Side-chain fit at a mixed surface of a Burkholderia thioesterase

A surface that mixes nonpolar and charged groups poses two problems at once: a binder must cover the former while leaving the latter either paired or wet. The site considered here, on a thioesterase from the Burkholderia cepacia complex, is such a surface, assembled from helices, strands and loops. The starting binder is a helical miniprotein of 67 residues. All complexes are modeled, and every binding outcome is a prediction drawn from them rather than a measurement.

Target sequence: MGFSLGKSSWTEIDDELIGEFASCVNGGAASNVESAAHVRGERMLHAQRSLIVSLMISALDELYLLEDTVDGVYYGIDNLRFLAQVPTHASVRATATLARLDAVQGAWQIVLECEMECDAITGSVMSAELLYRFSTLQQARLNTLALCSTS

Starting binder: MEEFRRAYAEFRRNPTPETMGRGLEALEKVLAEGYRDDPDVLEFTRELFPIAEAFDREVRRRRGEPN

Computed backbone of the complex, before any changes:
Amino acid sequence: MGFSLGKSSWTEIDDELIGEFASCVNGGAASNVESAAHVRGERMLHAQRSLIVSLMISALDELYLLEDTVDGVYYGIDNLRFLAQVPTHASVRATATLARLDAVQGAWQIVLECEMECDAITGSVMSAELLYRFSTLQQARLNTLALCSTS
Amino acid sequence: MEEFRRAYAEFRRNPTPETMGRGLEALEKVLAEGYRDDPDVLEFTRELFPIAEAFDREVRRRRGEPN
């Protein structure tokens, strides 16, 4: 059983975004080299896959508000599947479902079933499970209450 | 696992979207084989996060959202 977290905004994969992603991967040095490499289809496929995975991780901040959790930590990825190529200049968005919620010592661990869809293709182009660990707001509240009670 | 370790080593030596993607293709295979908890697999998945975090700032900037 799963609980849907919804769908992210659409993001167009244009040449500017591709160049910006390359800078994030290599520290800013290679944008002109990456432009030349874009004409080779096989290298473009692999570069696209890394960009799409990174967009999926980025989209979860929009859906799950991970930026609002004090101690949320990306833990890992499992069951990654590359299902289809995404055409140049297509738009993609992520969908996420809460698949499991596990109590661990002092925190919660969640498994999010994520799929990436493309506006030019029927069905998912990529799917994965993303694993996160959180300290709960309850822990933050307990710390605050402890401070108030001792004053 | 040998293919994954070679792809990961190449990514570490020369980080580009292409070498990252080759690492992810190899990751897909080893995850299907049940190697999620292998230390090298976990290390590679950990390295994806700072790249995605930096990229998230650019994605948000393009949408006009505040950080």

Each candidate carries substitutions in the incumbent, the best binder so far, and is compared with it. Residues belong to the binder unless assigned to the target.

The first candidate combines T16->W and E18->Y, and the predicted effect on binding is negligible. In a loop, T16 only grazes target V25, whereas tryptophan reaches target H38. On helix 2, tyrosine forfeits the salt bridge from E18 to target R43. Gain and loss may cancel, and the starting design remains the incumbent.

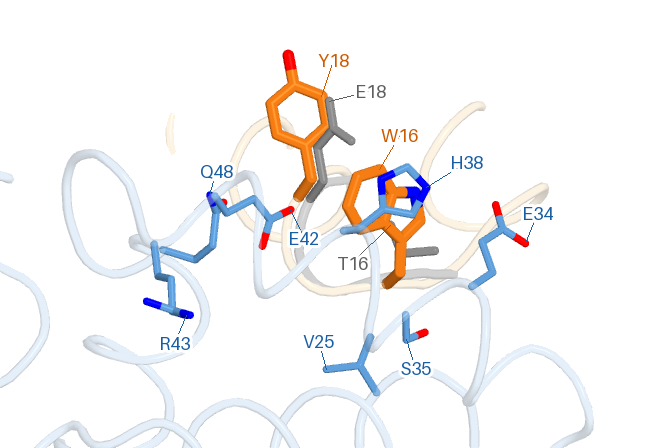
T16->W and E18->Y near target V25, H38 and R43, with old side chains gray, new ones orange and target residues blue. The close-ups each come from a single predicted structure, whose polar contacts are dashed; a bond that most other predictions lack is treated as absent in the text.

When R22->Y and E28->W are introduced on helix 2, the modeled complex is weaker. Tyrosine lies against target H46, as arginine did. Tryptophan spreads over the target loop from L80 to F82 but loses the glutamate's hydrogen bond to the F82 backbone, and L31 leaves target D78. The added surface may not repay these losses.

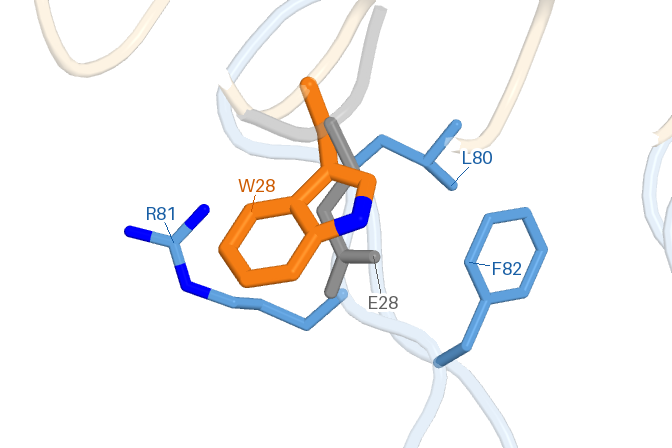
E28->W beside target L80, R81 and F82.

The model suggests that R60->H with R62->K leaves affinity about where it was. On helix 3, histidine gives up salt bridges to target D61 and E67, while lysine keeps the bridge to target D14 but not E16. These ion pairs appear to contribute little, perhaps because water competes for them. Neither substitution is retained.

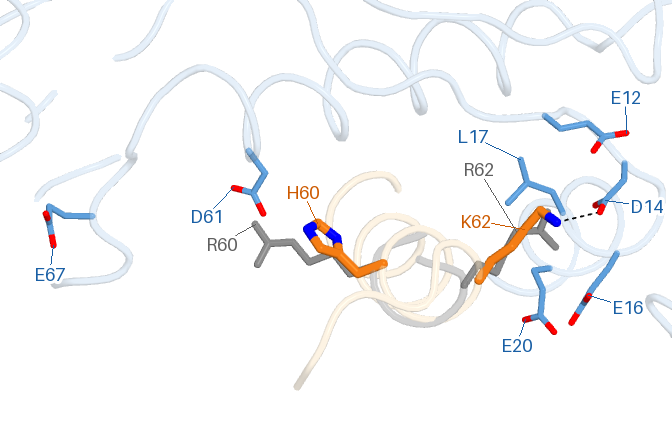
R60->H and R62->K with target D14, E16, D61 and E67.

For F55->V with D56->A, both on helix 3, the prediction is enhanced binding. Valine loses the phenylalanine's reach to target L17 and L51 but still meets target F21, C24, S54 and L55. Alanine surrenders a hydrogen bond to target S58 and removes a negative charge near target D61. Elsewhere, P15 meets target N26, and E18 hydrogen-bonds to target Q48. Easier seating and reduced repulsion are both plausible causes, and this candidate becomes the incumbent.

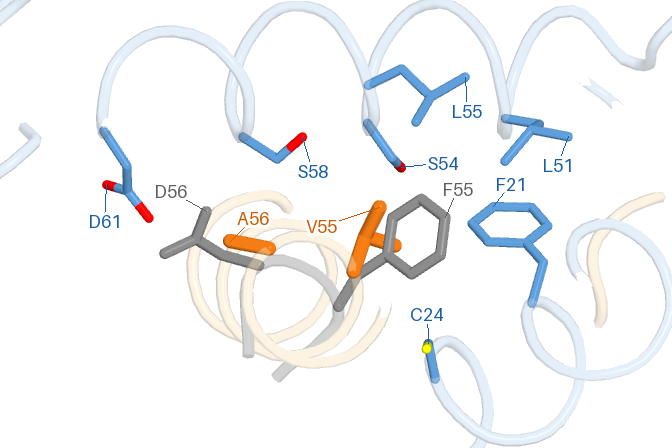
F55->V and D56->A among target F21, C24, L55, S58 and D61.

With L24->Q, R46->V and V55->Y, the computed complex is far weaker. Glutamine keeps the leucine's neighbors, target S50, V53 and F82, but brings a polar amide to a largely nonpolar patch. Valine at 46 nearly loses target Y75. Tyrosine hydrogen-bonds to the backbone of target L17 and fills more space, yet the new P15 and E18 contacts vanish, suggesting that the binder has shifted.

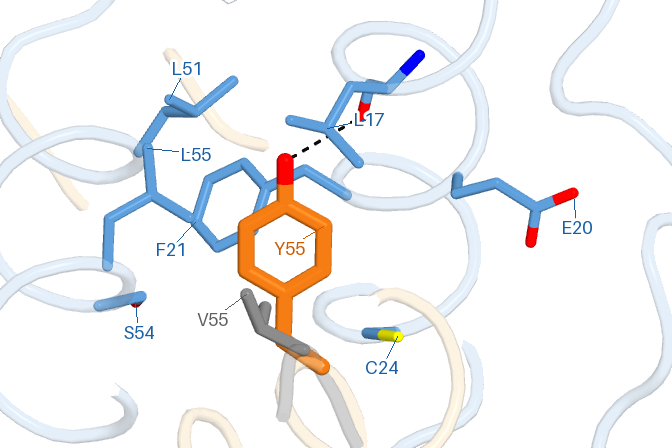
V55->Y among target L17, E20, F21, C24 and L55.

The model indicates that M20->F, V55->F and V59->L lower affinity. Each adds nonpolar contact: F20 on helix 2 with target F21, F55 with target L17 and L51, and L59 with target L55. Again the P15 and E18 contacts disappear. Both candidates that return a ring to position 55 thus fare worse, consistent with crowding, although neither tests the ring alone.

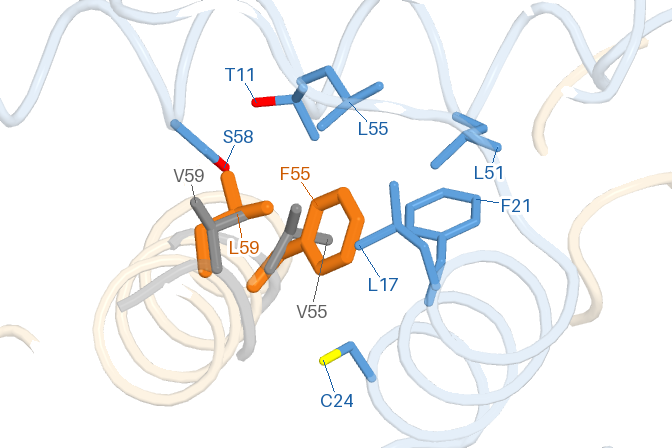
V55->F and V59->L near target L17, F21, L51 and L55.

The next candidate pairs E18->Q with I51->F and is predicted to reduce binding. Glutamine loses the hydrogen bond to target Q48. On helix 3, phenylalanine adds target C24 to the isoleucine's contact with target V25, but V55 parts from C24 and M20 from V25. The ring may be displacing its neighbors.

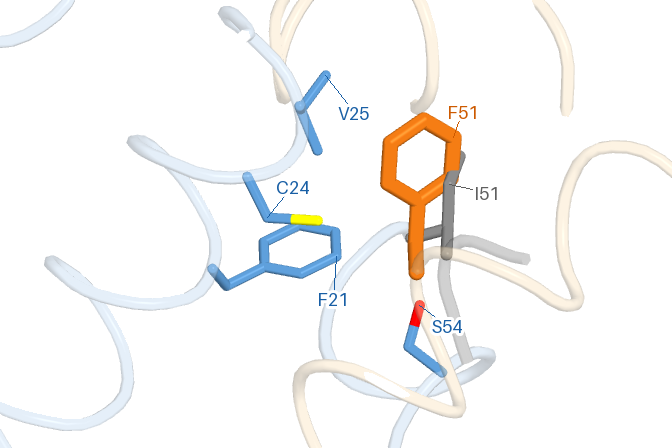
I51->F beside target F21, C24 and V25.

Once A54->K and R63->K are introduced on helix 3, the predicted complex is looser. K54 touches target C24, as alanine did, but places a charge beside a nonpolar residue. K63 preserves the arginine's links to target T11 and E62 and adds hydrogen bonds to target S9 and the W10 backbone. These evidently do not compensate, perhaps for K54 or for the loss of the P15 contact and the E18 hydrogen bond.

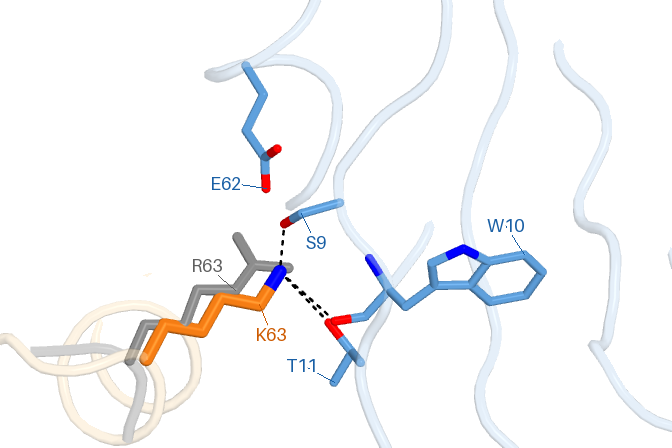
R63->K with target S9, W10, T11 and E62.

According to the model, F11->R with M20->I leaves affinity lower than before. On helix 1, F11 only brushes target V25, and arginine finds no lasting partner. Isoleucine retains the methionine's contacts with target V25 and S50, but V55 loses target C24. A stiffer, branched side chain at 20 may fit less well, though the contacts give no clear explanation.

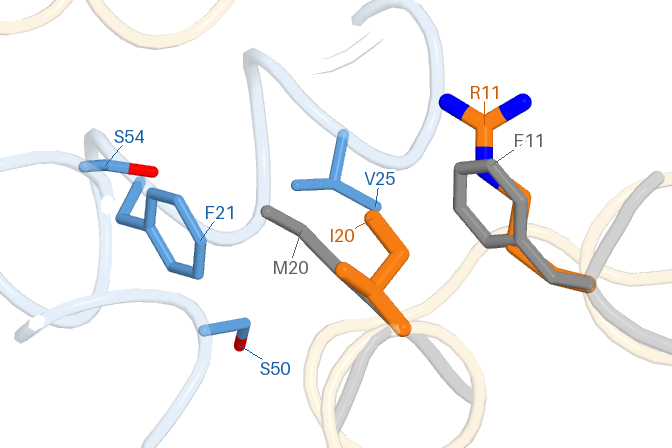
F11->R and M20->I near target F21, V25 and S50.

For G21->T, T45->S and R46->W, the prediction is essentially unchanged binding. On helix 2, threonine forms hydrogen bonds with target Q48, R49 and S50, where glycine offered almost nothing. On helix 3, serine trades contact with target I77 for a backbone hydrogen bond to target Y74, and tryptophan replaces arginine against target Y75. The new bonds may only repay the cost of shedding water, and the incumbent stands.

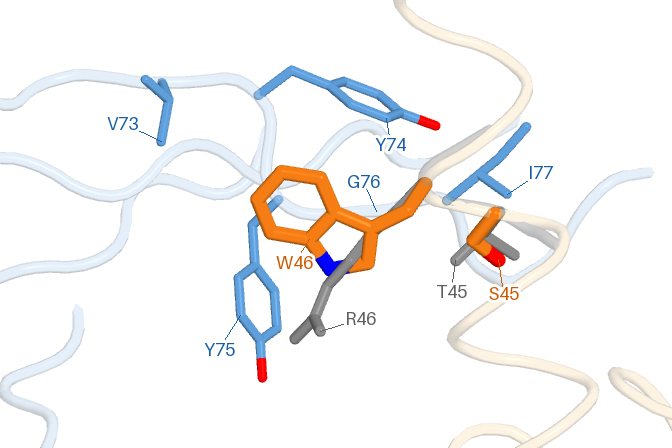
T45->S and R46->W along target Y74, Y75, G76 and I77.

Introducing L24->N, I51->L and A56->H gives a weaker modeled complex. L51 gains target F21 and C24, and H56 reaches target D61, but the short, polar asparagine loses target S50 and V53. Together with the earlier glutamine, this suggests that position 24 needs a nonpolar side chain.

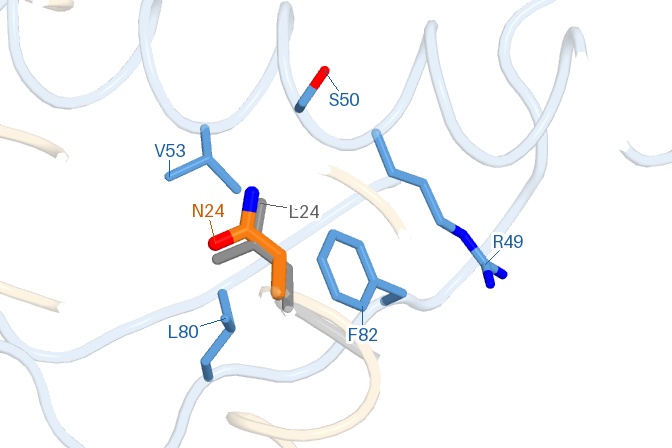
L24->N near target S50, V53 and F82.

The model suggests that R5->F with T45->L raises affinity. Position 5, on helix 1, makes no persistent target contact with either side chain. Leucine at 45 keeps target I77 and extends to target G76, where the absence of a side chain plausibly leaves room for it. D37 also gains a hydrogen bond to target Y75. Better coverage of this strand is the likelier explanation, though an indirect effect of F5 cannot be excluded. This candidate becomes the incumbent.

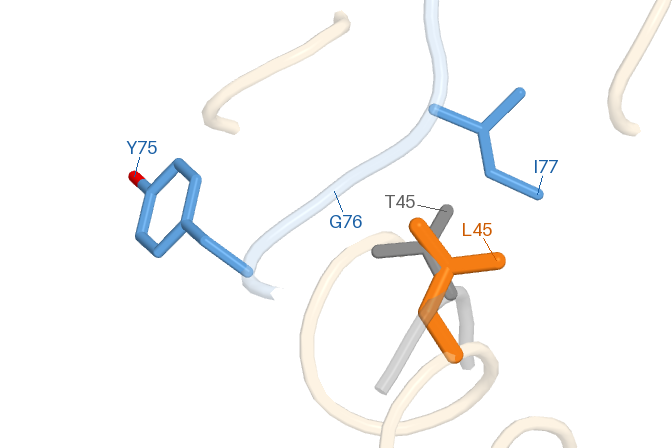
T45->L against target Y75, G76 and I77.

A candidate with L48->V, P50->E and E58->V, all on helix 3, is predicted to enhance binding. Position 48 stays in marginal contact with target I57, and position 50 remains clear of the target. Valine at 58 keeps the contact with target E20 while removing a like charge beside it. Relief of that repulsion may help, as may replacing a proline that cannot donate a helical hydrogen bond. All three substitutions pass into the new incumbent.

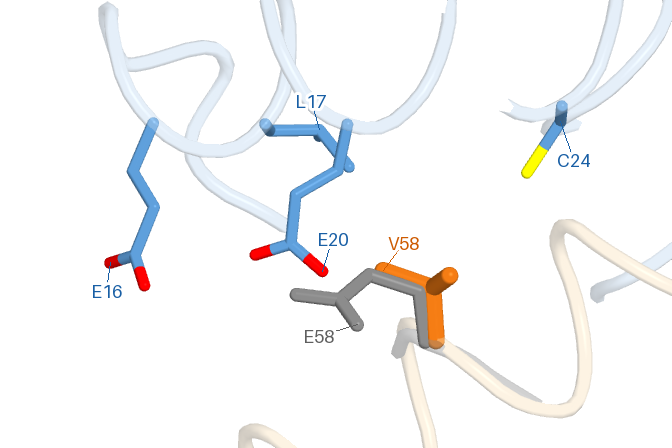
E58->V near target E16, L17, E20 and C24.

When G21->A, E25->P and L45->V are introduced, the predicted complex is far weaker. Alanine adds little contact. Proline removes the salt bridge from E25 to target R49, nearly abandons target F82, and probably distorts helix 2. Valine at 45 loses target I77 and only skims the strand. Both helices therefore appear to lose support.

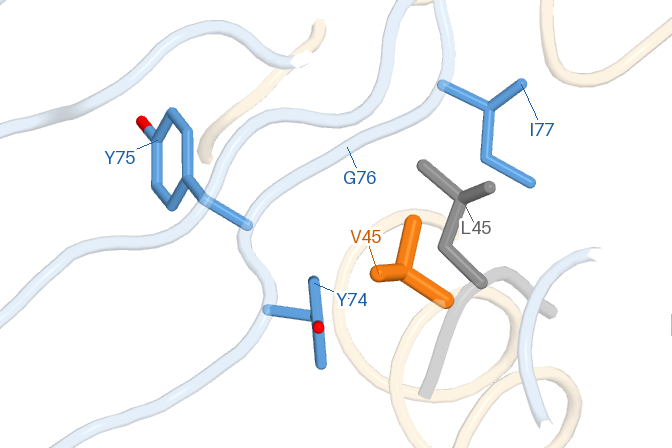
L45->V beside target Y74, Y75, G76 and I77.

The model indicates that N14->G with L45->V lowers affinity. Loop position 14 has no lasting target contact before or after. Here valine does reach target G76 and I77, although F49 loses G76. The milder decline suggests that valine alone does not explain the preceding result. Its shorter reach may still carry a cost, as may the flexibility of glycine.

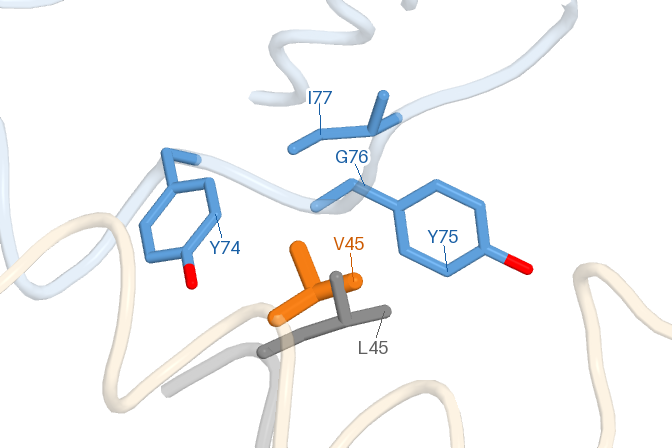
L45->V with target G76 and I77.

For L24->I with D37->E, the prediction is reduced binding. Isoleucine keeps target S50 and V53 but exchanges target L80 for F82. In the loop, glutamate hydrogen-bonds to target Y75, which aspartate scarcely reaches in the incumbent. The contacts do not explain the decline, although leucine's shape and greater helix propensity may matter.

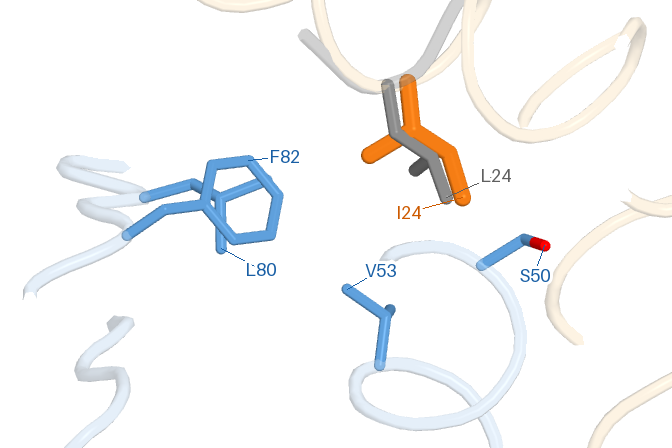
L24->I among target S50, V53, L80 and F82.

With L31->Y and R36->A, the computed complex is weaker. On helix 2, tyrosine turns a faint contact with target I77 and D78 into a close one and hydrogen-bonds to the I77 backbone. Alanine, however, removes the salt bridge from the loop residue R36 to target D78. Covering that carboxylate while withdrawing its partner could account for the result.

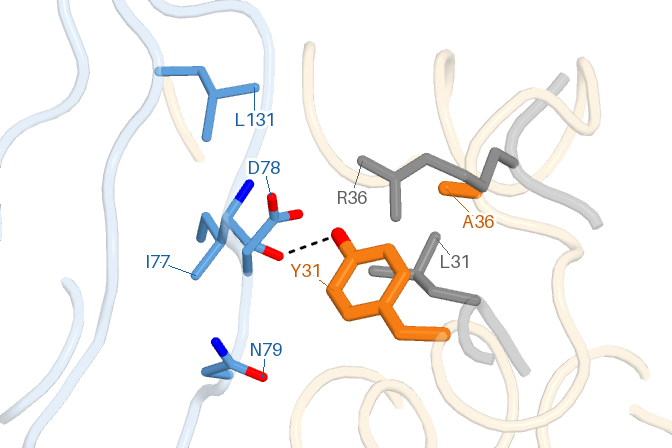
L31->Y and R36->A near target I77 and D78.

The best design overall therefore carries R5->F, T45->L, L48->V, P50->E, F55->V, D56->A and E58->V. It is predicted to bind far better than the starting design, and its interface is modeled with confidence.

Final binder: MEEFFRAYAEFRRNPTPETMGRGLEALEKVLAEGYRDDPDVLEFLREVFEIAEAVARVVRRRRGEPN

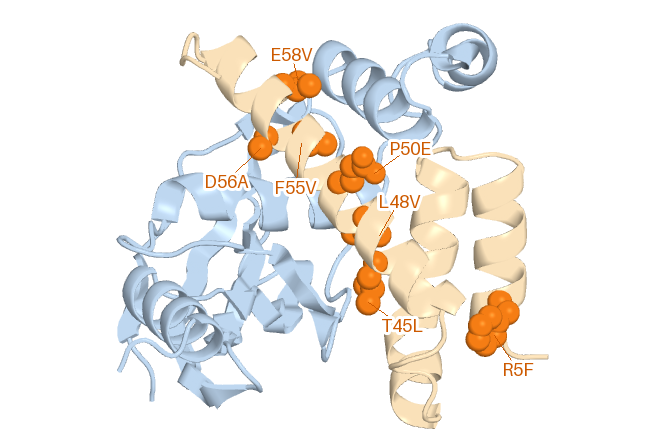
The final complex, with the target pale blue, the binder pale orange and the side chains that differ from the start as orange spheres.

The predictions favor a nonpolar center of modest side chains, with the caveat that no substitution was tested alone. P17, M20, I51, A54 and V55 cover the target helix bearing F21, C24 and V25. Leucine is preferred at 24, against target S50, V53 and L80, and at 45, where it joins F49 on the target strand around I77. At the margins, the predictions favor small or moderate uncharged residues at 56 and 58, near target D61 and E20, and retention of the salt bridges from E25 to target R49 and from R36 to target D78. Those from R60 and R62 seem more tolerant of change. They disfavor aromatic rings at 20, 51 and 55, polar residues at 24, lysine at 54, proline at 25, and acids facing the target's acids. Additional contacts alone are a poor guide to predicted affinity at this site.